Changes to a minibinder against a DUF2493 domain-containing protein

Target sequence: MAPFRVVIAGSRQFSDFGLLCERLDALLANKLAQGFEVVVLSGACRGADALGERYAQERGFAVERFPAEWAAFGRSAGPVRNRSMAQACDAAVVFWDGVSRGTANMVSEAQAAGKPVRVVRV

Starting minibinder sequence: MLSPEEERVLRRLYRGPSPEQFERYRREVERFGPLGEELLAEFGEALEDLPEDPTPEEYDRAFQEARDVVRARHR

Backbone model:
């Protein structure tokens, strides 16, 4: 069974689990029908990351967490983590409030890695 | 007393000019005891949404947010 690795990311204040489920269920329907095993990649933050992990738990999908390494990278730890997720993923779904700089970086890293990115403005 | 790792993290996250502000944060992390690393991680995440050179007020707001999140998570 081939994995399909999806980043679920977004603003630390994002709280709309229903919207997240609606969008992720729609986006993953064809992959699941094709027999892929979904793996959710999480930046381990509060907000959209935490809701993405909950989504995975409720659907029985595996979660792979990418916590920032503050001791090693300091102020670069977030962008380094986001780049790692972008390189590891097959696609990214990002819930962005239009202002979060960390969320914008996740989008930028996924685009730079040549990965499909869906931005949901919230 | 902060662990060497906690001290290193705080020095890498706070890049402002005020030794007094740094020392206030250091004391707060120490007061969090075993939650100090979690507090610093939340501080780092809050700083990711700020410009490269945050003002003293922006640093304080990010640190206060981190404190509030950690306290709420454990209360």

All structures and binding outcomes below were computed, and none was measured.

Mutant 1. The binder received R8H, L13N and R15F. In its first helix, Arg8 had grazed target Ala71 and Leu13 had packed against target Trp70, while loop residue Arg15 lay against the like-charged target Arg75. The predicted result was a large loss of binding relative to the starting design, which remained the baseline. No reliable pose emerged. Losing leucine's cover of Trp70 may have outweighed any relief of charge repulsion.

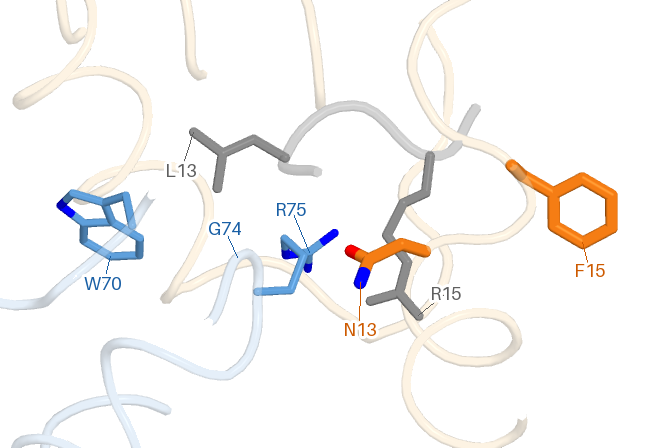
L13N and R15F near target Trp70 and Arg75, with the mutant overlaid on the baseline pose, old side chains gray, new ones orange and target residues blue. Only one of the repeated predictions is pictured each time, with dashes for its possible hydrogen bonds; the text follows the consensus of the predictions, so the two can differ.

Mutant 2. L13I altered the leucine on target Trp70, while E45D and D49E altered helix 3. Binder Glu45 had touched target Cys45 and Trp70 and formed a salt bridge with Arg81. Binder Asp49 had paired with target Arg12 and hydrogen-bonded to Ser100 and the backbone of Arg101 and Gly102. Predicted binding fell sharply, and the complex could not be modelled with confidence. Charges were conserved, so side-chain length or shape probably mattered.

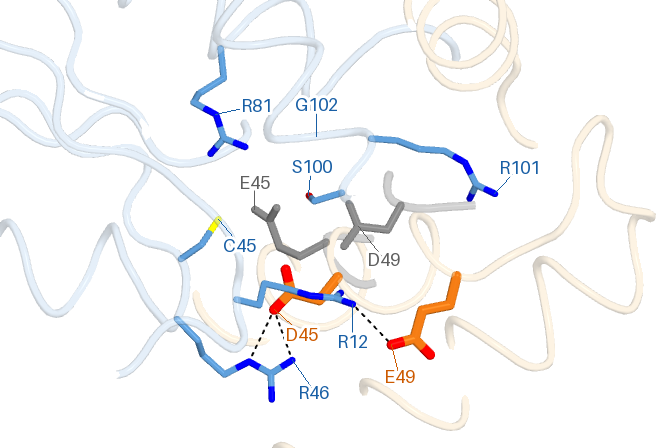
E45D and D49E with target Arg12, Arg81 and Ser100 to Gly102.

Mutant 3. The changes were R12S, E42I and G44W. Binder Arg12 had hydrogen-bonded to the backbone of target Ala72 and rested on Gly74. Binder Glu42 and Gly44 had only brushed target Arg46 and Trp70, respectively. Modelled binding was greatly reduced, with no dependable pose. A bulky tryptophan in place of glycine may have crowded target Trp70.

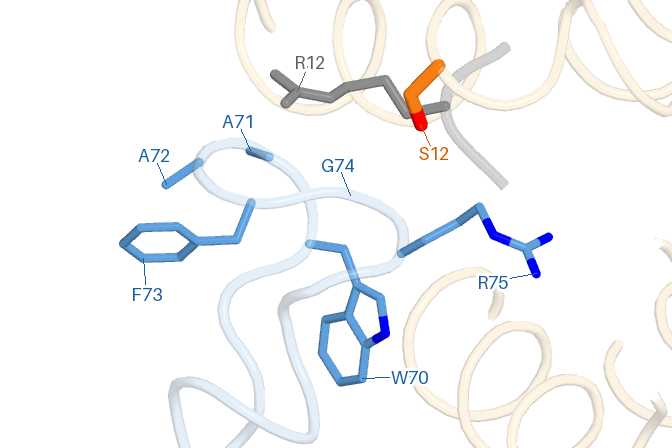
R12S beside target Trp70 to Arg75.

Mutant 4. E45D was combined with P51G and E65R. Binder Glu45 had paired with target Arg81, loop residue Pro51 had skimmed target Arg75 and Arg101, and Glu65 in helix 4 had bridged target Arg12 and Arg46. In silico, affinity declined far below the baseline, and the binder's placement was uncertain. Putting a positive charge between target arginines was a plausible cause, as was shortening the acid at position 45.

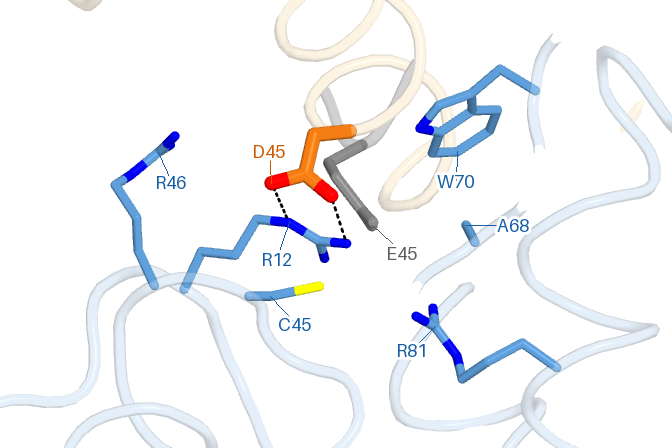
E45D with target Arg12, Cys45, Trp70 and Arg81.

Mutant 5. This mutant carried V9T, A41S and L50A. Binder Val9 had packed on target Trp70 and Ala71, while Ala41 and Leu50 had made marginal contact with target Trp70 and Arg101, respectively. The predicted strength of binding grew, and the mutant became the baseline. Thr9 stayed on Trp70, Ser41 hydrogen-bonded to it, and Ala50 remained peripheral. Binder Leu47 and Pro51 gained backbone hydrogen bonds to target Arg75, binder Leu13 reached target Gly74, and binder Arg15 no longer lay against Arg75. The added bonds and reduced repulsion probably helped, although no single change could be credited.

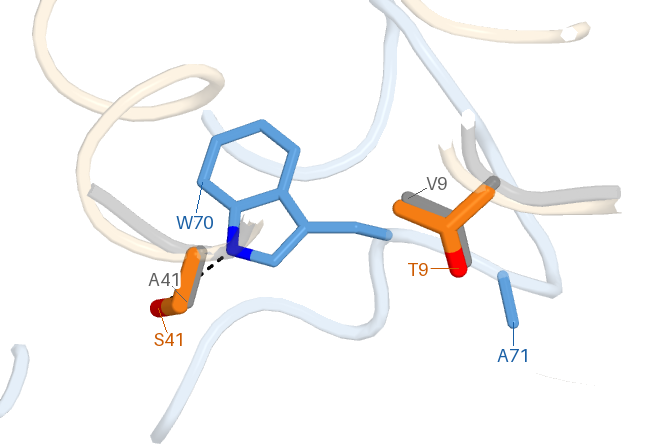
V9T and A41S beside target Trp70 and Ala71.

Mutant 6. S41N, A46G, E48R and Y59F were introduced together. Binder Ser41 had hydrogen-bonded to target Trp70, while Ala46 and Tyr59 had grazed target Arg12 and Arg75, respectively. Binder Glu48 had packed on target Trp70 and Gly78, bonded to the Gly78 backbone and paired with Arg81. The computed outcome was a large loss. Asn41 kept the hydrogen bond, but binder Arg48 now sat near target Arg12 and Arg81. Repulsion was a likely cause, and glycine may also have weakened helix 3.

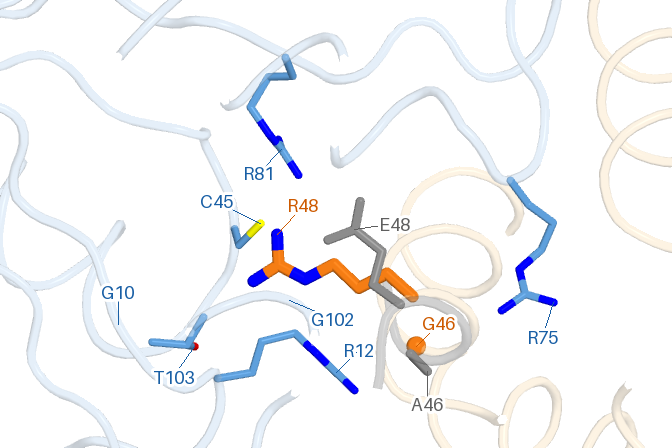
E48R and A46G with target Arg12, Arg81 and Gly102.

Mutant 7. The changes were G44A, R67L and V69I. Binder Gly44 had brushed target Trp70, Arg67 had no stable target contact, and Val69 had packed on target Arg46. Predicted binding dropped steeply. Ala44 pressed on Trp70 and Ile69 stayed on Arg46, but binder Leu13 lost target Trp70 and Gly74, and binder Arg12 lost its bond to target Ala72. Even a methyl group at position 44 may have displaced helix 1.

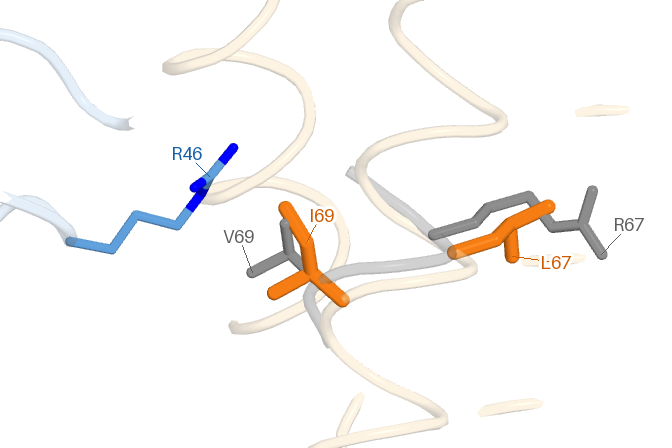
V69I and R67L, shown with target Arg46.

Mutant 8. This mutant combined R12M, L47I, D49N and E65K. Binder Arg12 had bonded to the backbone of target Ala71 and Ala72, and Leu47 had engaged target Arg75. Binder Asp49 and Glu65 had both paired with target Arg12, while also holding the target's Ser100 loop and Arg46, respectively. Modelled binding was much reduced, and no credible pose was found. Neutralizing one acid and reversing another probably left the target arginines without partners.

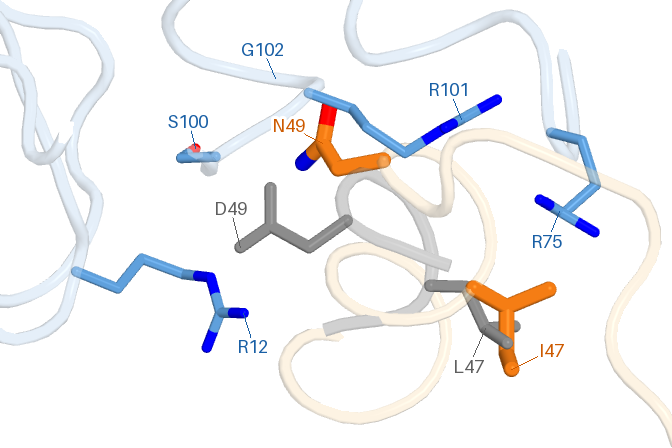
D49N and L47I overlaid on the baseline pose, with target Arg12, Arg75 and Ser100 to Gly102.

Mutant 9. The changes were E48S, A50L and T55S. Binder Glu48 had engaged target Trp70, Gly78 and Arg81, Ala50 had skimmed target Arg75 and Arg101, and Thr55 had no lasting contact. In silico, affinity was on par with the baseline, which was kept. Ser48 and Leu50 touched the target only lightly, and binder Leu47 lost its bond to target Arg75. The salt bridge from position 48 appeared dispensable, perhaps because its benefit had been offset by the cost of shedding water from the acid.

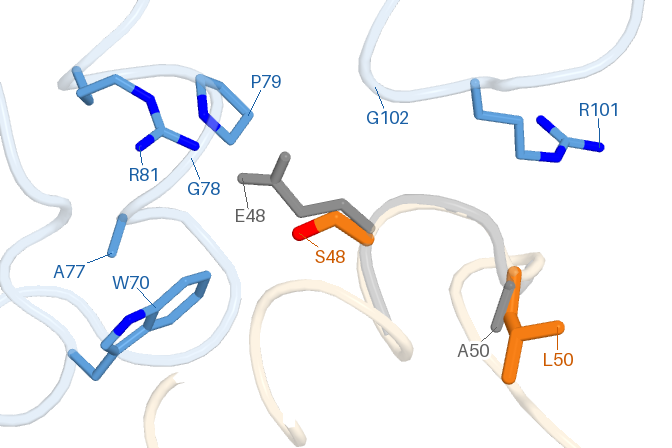
E48S and A50L with target Trp70, Gly78, Arg81 and Arg101.

Mutant 10. R31A and E52D accompanied E48M. Binder Arg31 in helix 2 had no stable target contact, Glu52 had grazed target Arg75 and Arg101, and Glu48 had lain on target Trp70 and Gly78 while pairing with Arg81. Predicted binding strengthened, and all three changes entered the baseline. Met48 packed against target Trp70, Gly78, Pro79 and Gly102, with a backbone hydrogen bond to Gly102, and binder Leu13 reached target Arg75. Ala31 and Asp52 made little or no contact. Methionine's flexible, nonpolar chain probably suited this ring- and glycine-lined patch, though it was not tested alone.

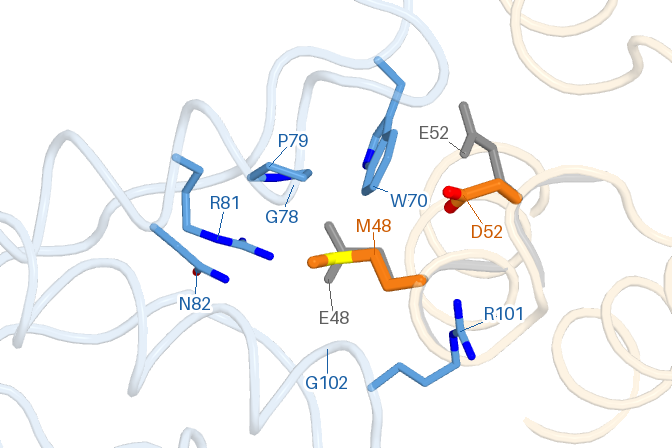
E48M and E52D with target Trp70, Gly78, Pro79, Arg101 and Gly102.

Mutant 11. This mutant carried R12A, G44S and E65K. Binder Arg12 had bonded to the backbone of target Ala71 and Ala72, Gly44 had lain just beside target Trp70, and Glu65 had bridged target Arg12 and Arg46. The prediction was a large loss, without a trustworthy pose. Lost hydrogen bonds, crowding at position 44 and charge reversal at 65 could each have contributed.

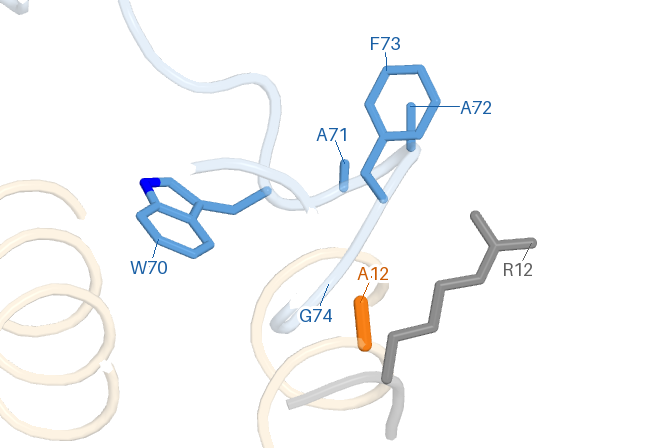
R12A beside target Trp70 to Gly74.

Mutant 12. G44E, E45S, D49A and E65D were made together. Binder Gly44 had bordered target Trp70, and Glu45, Asp49 and Glu65 had formed salt bridges with the target's Arg81, Arg12 and Arg46. Computed binding went down sharply, and no pose was well supported. An acid added at position 44 did not rescue the removal or shortening of the others, suggesting that the placement of charge mattered.

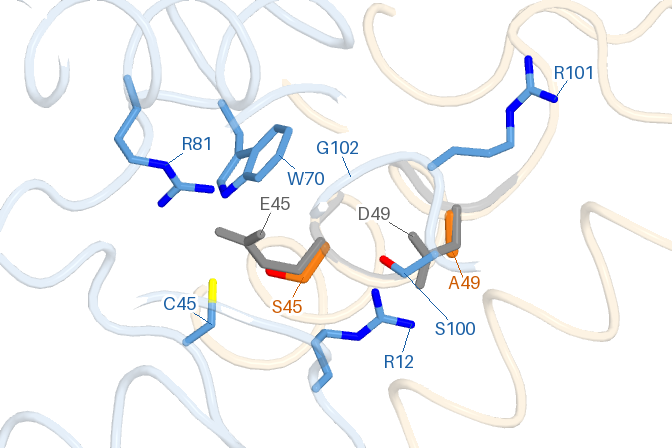
D49A and E45S overlaid on the baseline pose, with target Arg12, Arg81 and Ser100.

Mutant 13. The changes were E5T, E28I, E58Q and V69A. Binder Glu5 had packed on target Ala71 and Val69 on target Arg46, while Glu28 and Glu58 had no steady contacts. Modelled binding improved, making this the baseline. Thr5 only grazed Ala71, Ile28 and Gln58 stayed clear of the target, and Ala69 still touched Arg46. Binder Glu42 gained a salt bridge to Arg46 and Glu65 a hydrogen bond to target Gln13, although binder Arg73 came near the like-charged Arg46. The smaller residue at 69 may have let Arg46 settle among the acids, but its effect was not isolated.

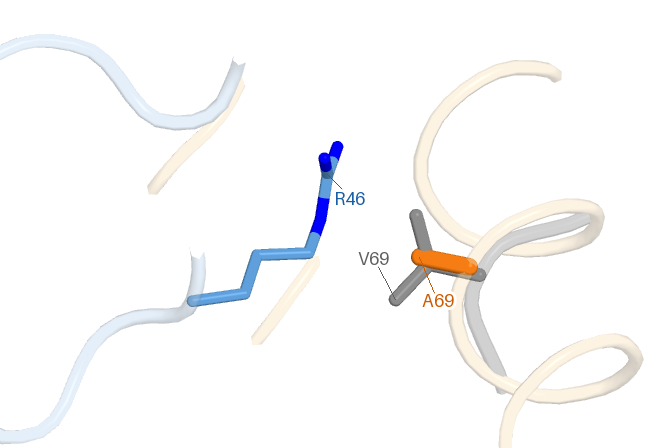
V69A beside target Arg46.

Mutant 14. This mutant combined R8F, E45L, L47Q and P51D. Binder Arg8 had brushed target Ala71, Glu45 had engaged target Arg12, Cys45, Trp70 and Arg81, and Leu47 and Pro51 had made backbone hydrogen bonds to target Arg75. In silico, affinity fell well below the baseline, with no convincing pose. Leucine could not supply the salt bridge to Arg81, which may have been part of the cause.

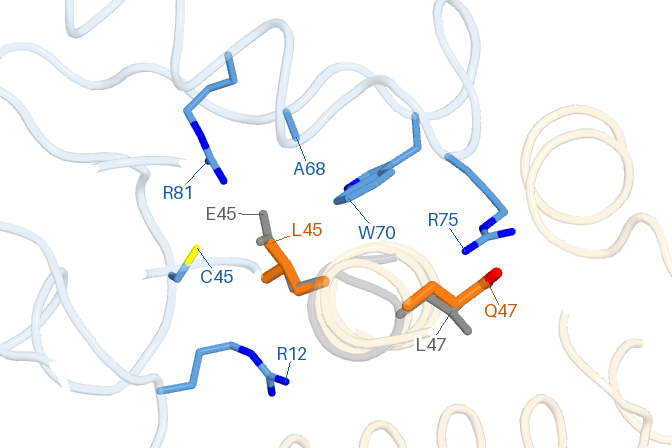
E45L and L47Q with target Trp70, Arg75 and Arg81.

Mutant 15. The changes were T5Y, G44Y and E45M. Binder Thr5 and Gly44 had lightly touched target Ala71 and Trp70, respectively, and Glu45 had paired with target Arg81. The predicted strength of binding shrank greatly, and the pose was unresolved. Methionine offered length without charge, and tyrosine probably needed more room than position 44 allowed.

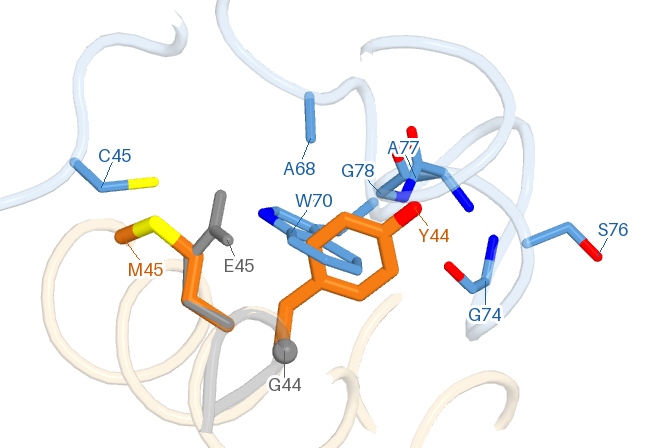
E45M and G44Y overlaid on the baseline pose, with target Cys45, Trp70 and Gly78.

Mutant 16. R8L, E42M, D49N and A69L were introduced. Binder Arg8 had skimmed target Ala71, Glu42 had paired with target Arg46, and Ala69 had packed on it. Binder Asp49 had held target Arg12 and the Ser100 loop. The computed result was a large loss. Leu8 remained peripheral, and Leu69 made a backbone hydrogen bond to Arg46. Asn49 kept the hydrogen bonds to the loop but lost the salt bridge, and neither Met42 nor binder Glu65 paired with Arg46. Hydrogen bonds apparently could not replace charge pairing.

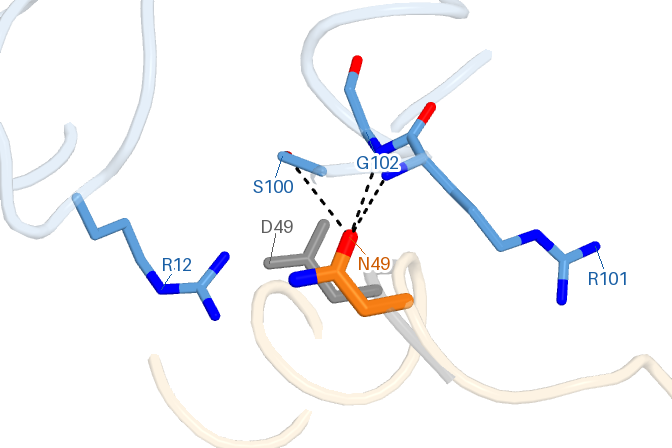
D49N with target Arg12 and Ser100 to Gly102.

Mutant 17. This mutant carried T9S, M48E, D52E and Q58E. Binder Thr9 had packed on target Trp70 and Ala71, Met48 had covered the target's Pro79 patch, and Gln58 had no stable contact. In this baseline, binder Asp52 had paired with target Arg101 and made a backbone bond to Arg75. Predicted binding went down. Ser9 stayed on Trp70 and bonded to the Ala71 backbone, but Glu48 and Glu52 made only glancing contacts. The loss was consistent with a benefit from methionine at 48, aspartate at 52, or both.

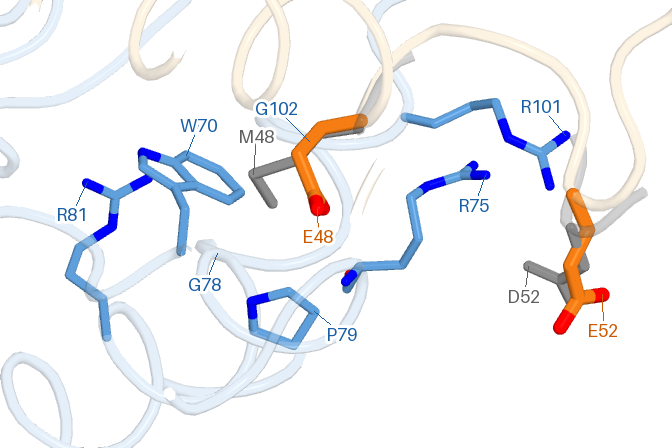
M48E and D52E with target Trp70, Arg75, Pro79 and Arg101.

Mutant 18. The changes were R12E, L47M and P51I. Binder Arg12 had bonded to the backbone of target Ala71 and Ala72, while Leu47 and Pro51 had made backbone bonds to target Arg75. Modelled binding was reduced. Glu12 merely rested on target Gly74, Met47 packed on Arg75 without the bond, and Ile51 kept it. Glutamate cannot donate hydrogen bonds to backbone carbonyls, which probably contributed. A pose survived, however, so losing binder Arg12 was unlikely by itself to explain the more severe earlier losses.

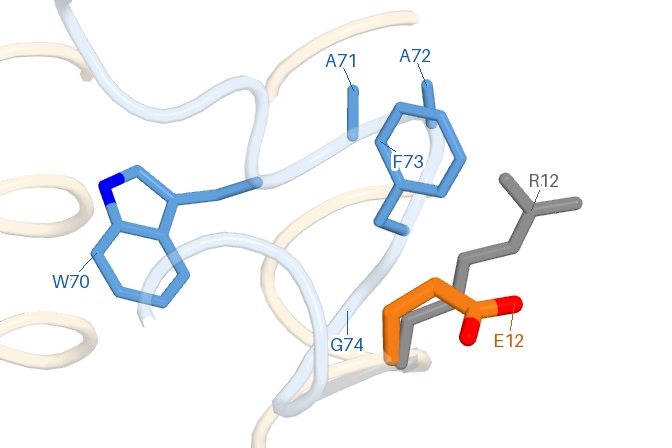
R12E beside target Trp70 to Gly74.

The best design was mutant 13, which accumulated V9T, A41S, L50A, R31A, E48M, E52D, E5T, E28I, E58Q and V69A. It had a confidently modelled interface and was predicted to bind far better than the starting design.

Final sequence: MLSPTEERTLRRLYRGPSPEQFERYRRIVEAFGPLGEELLSEFGEALMDAPDDPTPEQYDRAFQEARDAVRARHR

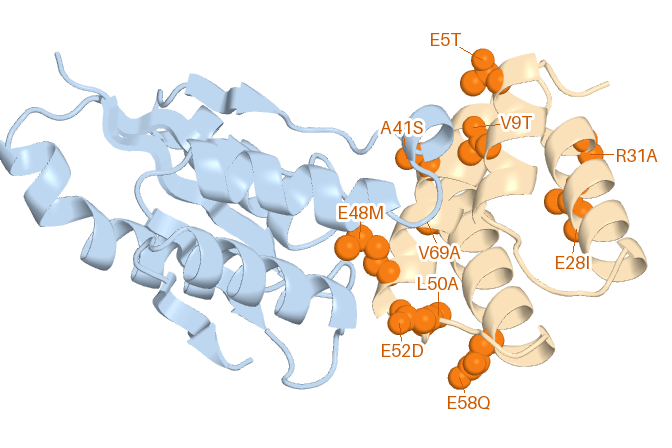
The final complex, with the target pale blue, the binder pale orange and side chains that differ from the start shown as orange spheres.

The predictions favored precisely placed acids against this arginine-rich target, although changes were always tested in groups and individual roles remained inferences. Binder Glu45 paired with target Arg81, Asp49 with target Arg12 and the Ser100 loop, and Glu65 with target Arg12 and Arg46. Every mutant altering one of these binder acids fared far worse, even when the charge was kept. Binder Glu42 and Asp52 added salt bridges to target Arg46 and Arg101.

Around target Trp70, the predictions favored binder Thr9 and Leu13 for packing, Ser41 for a hydrogen bond, and nonpolar Met48 extending to target Pro79. Binder Arg12 supplied hydrogen bonds to the backbone of target Ala71 and Ala72, while the backbone of binder positions 47, 51 and 52 held target Arg75. Glycine was preferred at binder position 44 and alanine at 69. The features to avoid were any side chain at 44, greater bulk at 69, positive charge at 48 or 65, and removal or resizing of the acids at 45, 49 and 65.